The target is a DUF3024 family protein, or possibly one domain of it. Its site combines strand, helix and loop, with aromatic side chains lying among charged and polar ones.

Target sequence: MAATGLPELDVARVVKYCASRVPDRLRHEIRVECDIAPRHVTICECRPPWREDLGPEWTRFPIARLYYTKKTGLWTLYWRDRHLKFHRYQFLDPSPHIQDLLDHIESSGDPIFWG

Starting design, a 94-residue minibinder: SEARKKKKELKKEIDEGDYIEAMETIVELYEVMEEEGYSKKDLKKFKKIVKKLLKQPLKSPKTGKLKSDEELAESPEFREVMEEMREFVEKVLQ

Folding the sequences together gives this model.
Amino acid sequence: MAATGLPELDVARVVKYCASRVPDRLRHEIRVECDIAPRHVTICECRPPWREDLGPEWTRFPIARLYYTKKTGLWTLYWRDRHLKFHRYQFLDPSPHIQDLLDHIESSGDPIFWG
Amino acid sequence: SEARKKKKELKKEIDEGDYIEAMETIVELYEVMEEEGYSKKDLKKFKKIVKKLLKQPLKSPKTGKLKSDEELAESPEFREVMEEMREFVEKVLQ
Repeated sequence: MAATGLPELDVARVVKYCASRVPDRLRHEIRVECDIAPRHVTICECRPPWREDLGPEWTRFPIARLYYTKKTGLWTLYWRDRHLKFHRYQFLDPSPHIQDLLDHIESSGDPIFWG
Repeated sequence: SEARKKKKELKKEIDEGDYIEAMETIVELYEVMEEEGYSKKDLKKFKKIVKKLLKQPLKSPKTGKLKSDEELAESPEFREVMEEMREFVEKVLQ
């Protein structure tokens, strides 16, 4: 197993969120997946290529990044601007509870995530 | 400055009823103002207004999806908070 330094239960919660985000009937046109890295998890919206000559790869559009700070035990929410740069999300404080971040991504209505 | 550019963008979006775009611009404007060194007092007030905006019912209870610009415009409370933001940025980004 690759040593990420991330709490395994928290990562599992993000994977579960991503897997549940799209009903099975829609998985041919949209999926939500997470990319796991040593200090963060990135939630991506994935869509199939719209033309066959563009190859079989789905696009992966990052919508949120969850950074873990081992020293504090806190998760920090980041958002991505139009230039593909991530910024700390200023409207939700870091939390030891990953679910607080997932709840905000899903339910806040802030359009920078799902808008 | 970039902050004043974003202020002009925000005013146009609010004037045109492009409320989803306006909310995106508001979040971007906060970052630019912080980078440009606006006071902690002004940034705290900006953040307070954003949190008030995020407490509005932004998602349709029937669909669970984000309300359209037209649906948002139907809420006097939403429009009031958006006007509060416009007045704030006009004052601070003069």

All structures and binding outcomes here are computed, not measured. Each mutant is built on and compared with the working design, the best so far. Replacements are always in the binder, and the residues they contact belong to the target.

Leu54, in the binder's third helix, rests against the target's Asp110. What does Leu54Val do?

Result: A large predicted loss. The mutant has no reliable bound arrangement, perhaps because the shorter valine cannot reach as far across the interface.

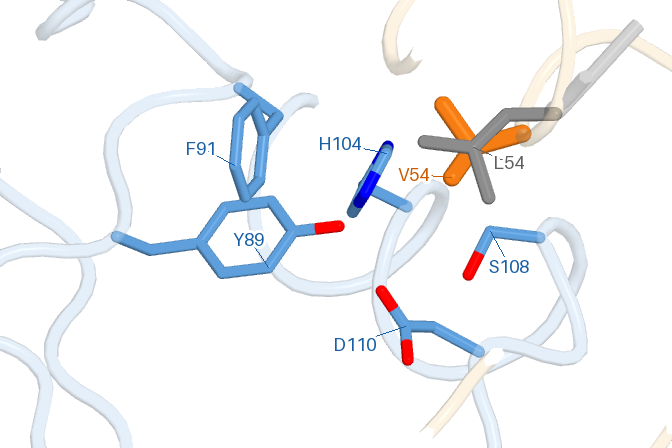
Leu54Val near the target's Phe91 and Asp110, with the old side chain gray, the new one orange and target residues blue. The close-ups each come from a single predicted structure, whose polar contacts are dashed; the text counts only contacts that most of the models share.

Leu66, in a binder loop, lies against Gly109 and Pro111. How does Leu66Tyr fare?

Result: It underperforms in silico, and its placement is uncertain. A rigid aromatic ring may be too bulky for this close approach to the target's backbone.

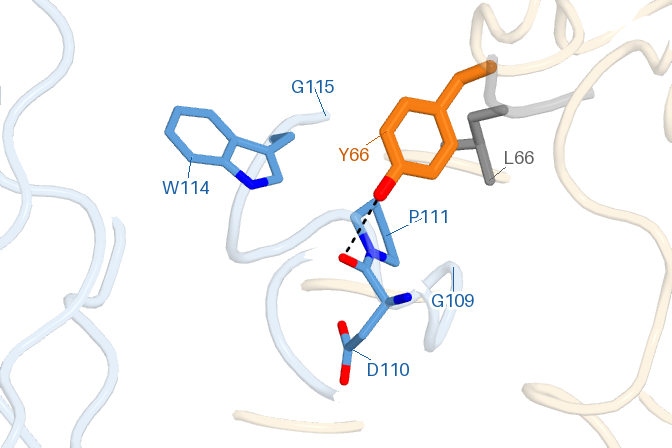
Leu66Tyr beside Gly109, Pro111 and Trp114.

Tyr30, in the second helix, contacts Gln90 and Phe91. What follows from Tyr30Leu?

Result: The predicted effect is strongly negative, with no dependable binding pose. Leucine is hydrophobic but probably cannot replace the ring's broad surface.

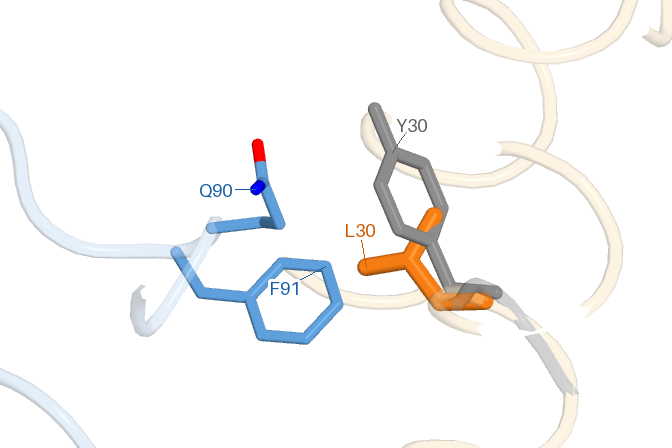
Tyr30Leu overlaid on the working design's pose, with Gln90 and Phe91.

Tyr30Asn/Leu66Tyr changes both the ring beside Gln90 and Phe91 and the leucine beside Gly109 and Pro111. How does the pair do?

Result: It underperforms badly in silico and finds no convincing position. Leu66Tyr is unfavorable alone, and a small, polar asparagine at 30 may add to the damage.

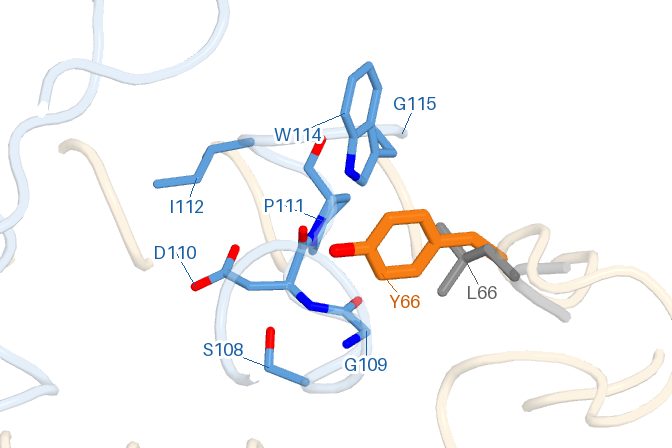
Leu66Tyr from the double mutant, overlaid on the working design's pose, with Gly109 and Pro111.

Glu31, in the second helix, touches Trp79 and His87. What is the effect of Glu31Leu?

Result: Predicted binding is about the same, so Glu31 stays. Leucine meets the same rings, suggesting that this contact needs no charge.

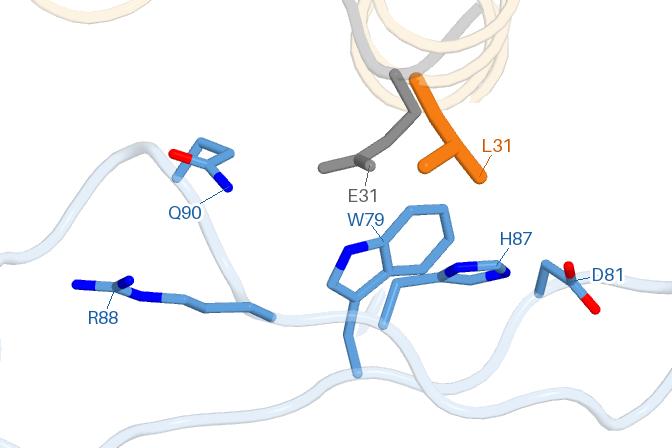
Glu31Leu beside Trp79 and His87.

Leu54 contacts Asp110, while the loop residue Lys59 touches Ser107 and Gly109 and hydrogen-bonds to the backbone of Glu106. What happens with Leu54Gln/Lys59Glu?

Result: A large predicted loss, with no trustworthy pose. Glutamine makes a hydrophobic contact polar, and glutamate brings negative charge near acidic target residues. Either could be responsible.

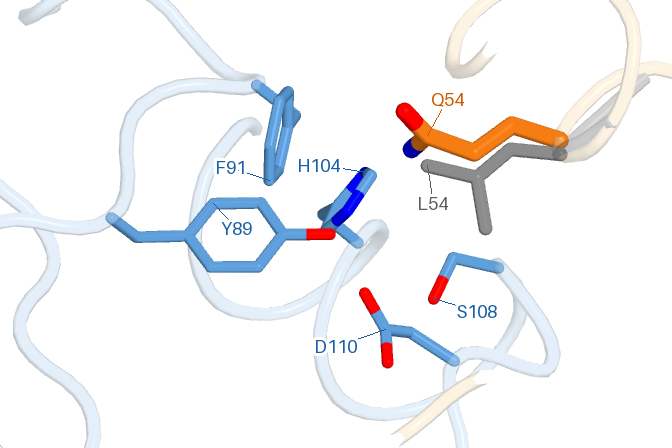
Leu54Gln from the double mutant, overlaid on the working design's pose, with Phe91 and Asp110.

Lys47, in the third helix, lies along Gln90 and Phe91. How does Lys47Leu compare?

Result: The predicted effect is strongly negative, and the binder's position becomes doubtful. Lysine's long chain and charged tip may suit this partly polar spot better than a branched hydrocarbon.

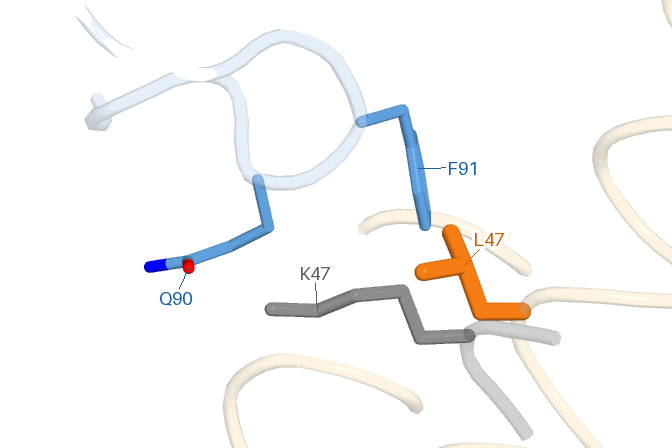
Lys47Leu beside Gln90 and Phe91.

Val50, also in the third helix, sits against Phe91. What does Val50Lys bring?

Result: It underperforms by a wide margin in silico, without a settled pose. A long, charged side chain probably fits poorly where compact valine meets the ring.

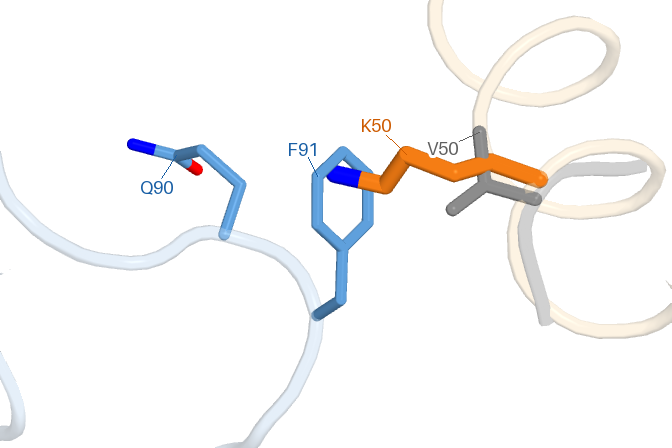
Val50Lys overlaid on the working design's pose, with Gln90 and Phe91.

Lys59 touches Ser107 and Gly109 and donates a hydrogen bond to the Glu106 backbone. What comes of Lys59Ile?

Result: A predicted gain, and this mutant becomes the working design. Isoleucine gives up the hydrogen bond, keeps Ser107 and Gly109, and reaches Trp114. Hydrophobic packing here may be worth more than the polar bond.

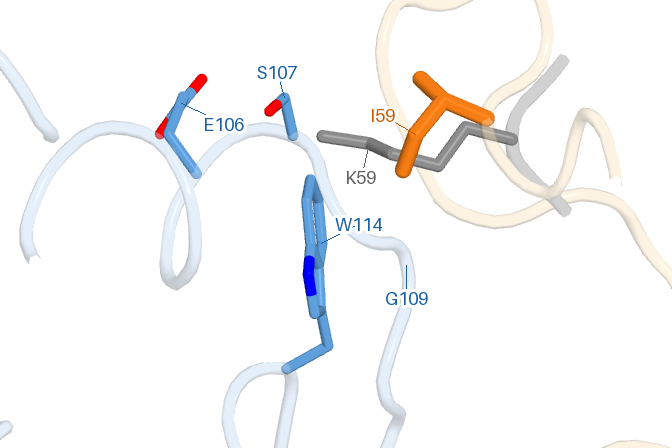
Lys59Ile with Glu106, Ser107, Gly109 and Trp114.

Consider Lys47 again, the neighbor of Gln90 and Phe91. How does Lys47Met perform?

Result: A large predicted loss, leaving no reliable pose. Methionine is long and unbranched, so shape alone seems not to explain lysine's advantage. Its charged tip, which leucine also lacks, may matter.

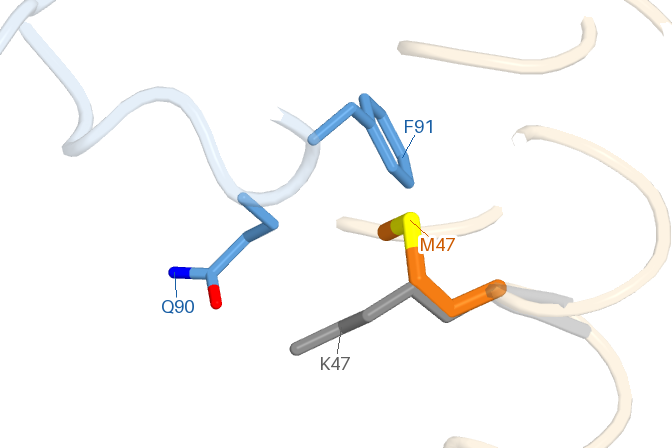
Lys47Met overlaid on the working design's pose, with Gln90 and Phe91.

Lys65, in the binder's loop, only grazes Trp114. What does Lys65Asn do?

Result: The predicted effect is strongly negative, and the bound arrangement is uncertain. So faint a contact does not explain the drop.

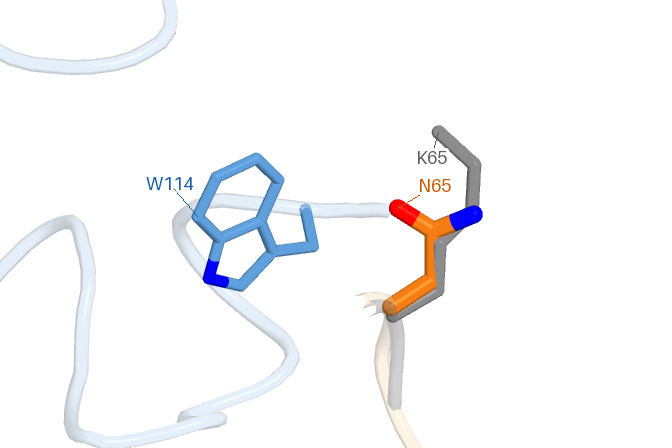
Lys65Asn beside Trp114.

Glu28, in the second helix, lies against Arg82 and forms a salt bridge with it. How does Glu28Met fare?

Result: There is no appreciable predicted change, and Glu28 is kept. Methionine leaves Arg82 and contacts Trp79, so the new packing may offset the lost charge pair.

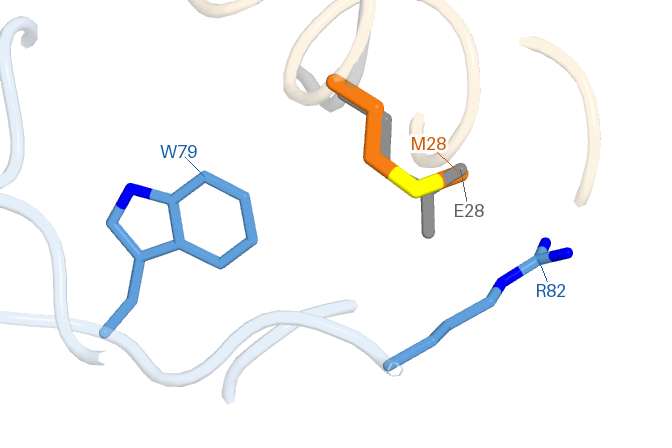
Glu28Met with Trp79 and Arg82.

Glu34, in the second helix, just brushes Gln90, and Leu54 rests on Asp110. What follows from Glu34Met/Leu54Ile?

Result: The pair underperforms severely in silico and cannot be placed with confidence. Isoleucine branches near the backbone, like the valine tried at 54, and may fit poorly, but Glu34Met could also contribute.

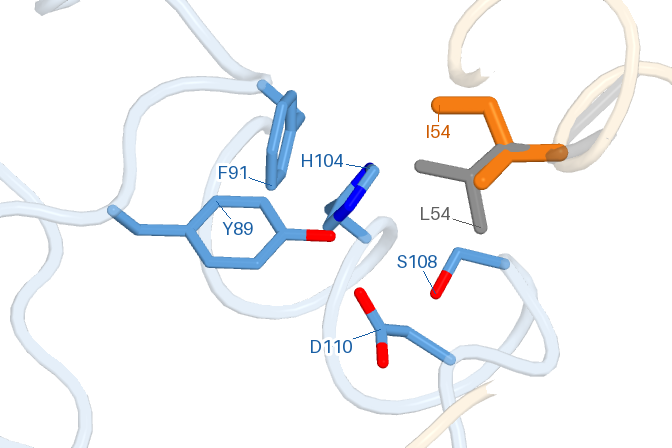
Leu54Ile from the double mutant, overlaid on the working design's pose, with Phe91 and Asp110.

Val27, in the second helix, sits among Trp79, Phe91 and Ile112. What is the effect of Val27His?

Result: A large predicted gain makes this the new working design. Histidine keeps those neighbors, adds Tyr89 and Asp110, and hydrogen-bonds to Asp110. Its ring probably fills the aromatic pocket better while satisfying the acid. The gain comes even though the binder's Ile59 and Leu66 lose touch with Trp114.

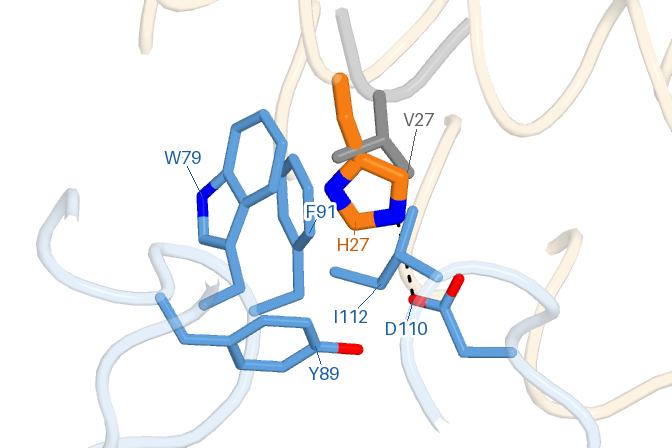
Val27His among Trp79, Tyr89, Phe91, Asp110 and Ile112.

In the working design, Glu31 now contacts only His87. How does Glu31Gln compare?

Result: The predicted effect is neutral, and Glu31 remains. Glutamine touches His87 too, again suggesting that the charge contributes little.

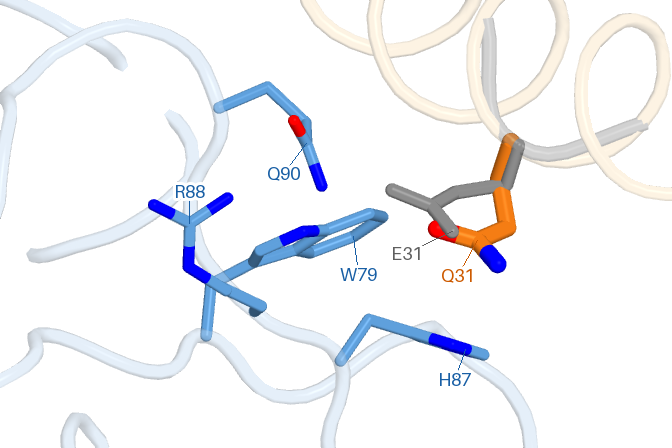
Glu31Gln near Trp79 and His87.

His27 contacts Trp79, Tyr89, Phe91 and Ile112 and hydrogen-bonds to Asp110. What happens with His27Lys?

Result: It underperforms heavily in silico. Lysine forms a salt bridge with Asp110 and keeps the other neighbors except Tyr89. The charge pair apparently cannot repay the loss of the ring and the cost of enclosing a charge among hydrophobic side chains.

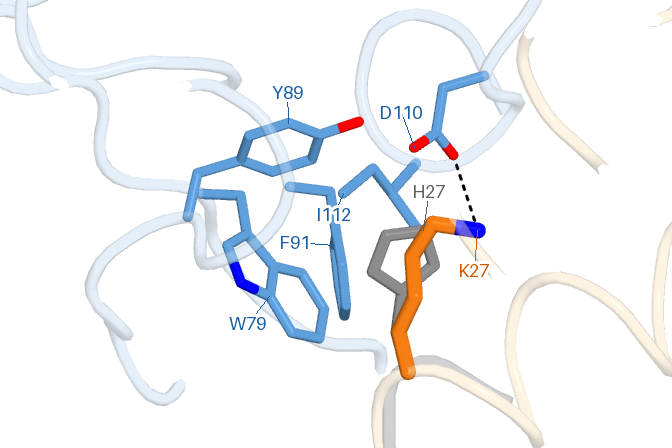
His27Lys among Trp79, Tyr89, Phe91, Asp110 and Ile112.

Glu31 touches His87, and Lys65 now has no consistent target contact. What does Glu31Val/Lys65Asn do?

Result: It outperforms the working design in silico and takes its place. Val31 contacts both Trp79 and His87, and Asn65 meets Trp114. Elsewhere in the binder, Ile59 and Leu66 regain Trp114 and Leu54 picks up Phe91, while Tyr30 loses Phe91.

Better packing around the tryptophans may explain the gain, but neither replacement can take the credit alone. Glu31Val is untested by itself, and Lys65Asn gives a large predicted loss before His27 is present, so its effect seems to depend on context.

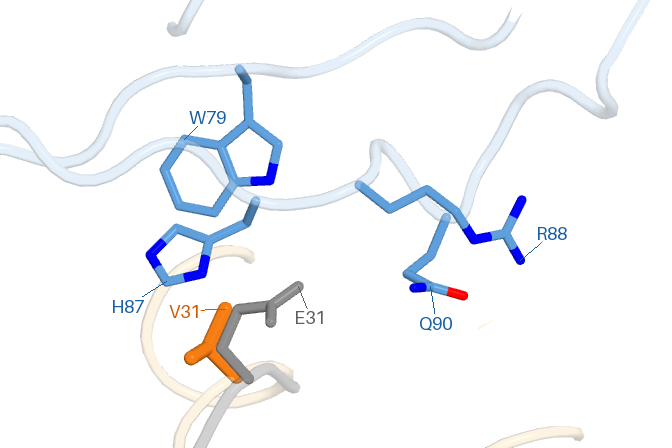
Glu31Val from the double mutant, with Trp79 and His87.

The best design overall carries Val27His/Glu31Val/Lys59Ile/Lys65Asn. It far outperforms the starting design in silico, and its interface is predicted with confidence.

Final design: SEARKKKKELKKEIDEGDYIEAMETIHELYVVMEEEGYSKKDLKKFKKIVKKLLKQPLISPKTGNLKSDEELAESPEFREVMEEMREFVEKVLQ

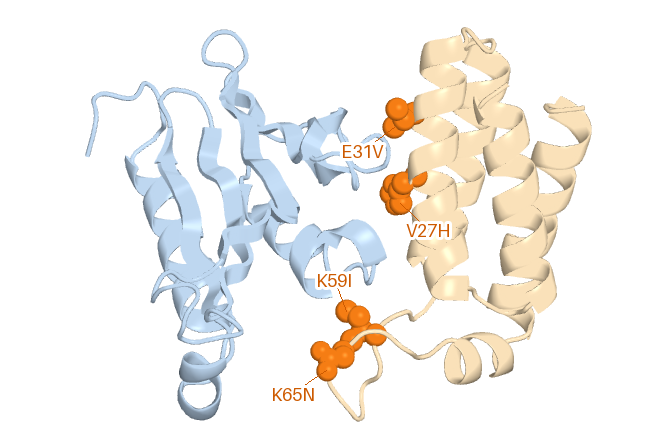
The final complex, with the target pale blue, the binder pale orange and side chains that differ from the start as orange spheres.

The predictions favor a binder that fills the pocket formed by the target's Trp79, Tyr89, Phe91, Asp110 and Ile112 with a ring able to hydrogen-bond, as His27 does. Around the target's Gln90 and Phe91, they favor aromatic Tyr30, compact Val50, Leu54 and the long, charged Lys47, although that lysine ends up near the like-charged Arg88.

Along the target's stretch from Ser107 to Trp114, the preferred side chains are mainly aliphatic: the binder's Ile59 and Leu66, supported by the untested Ile20, Met23 and Leu58. Positions 28 and 31 are more tolerant, with Val31 and Asn65 favored as a pair alongside His27.

The predictions argue against lysine at 27 or 50, a smaller side chain at 30, a hydrophobic substitute at 47, any of the tested departures from leucine at 54, and tyrosine at 66. On this target, close-fitting packing appears to count for more than salt bridges.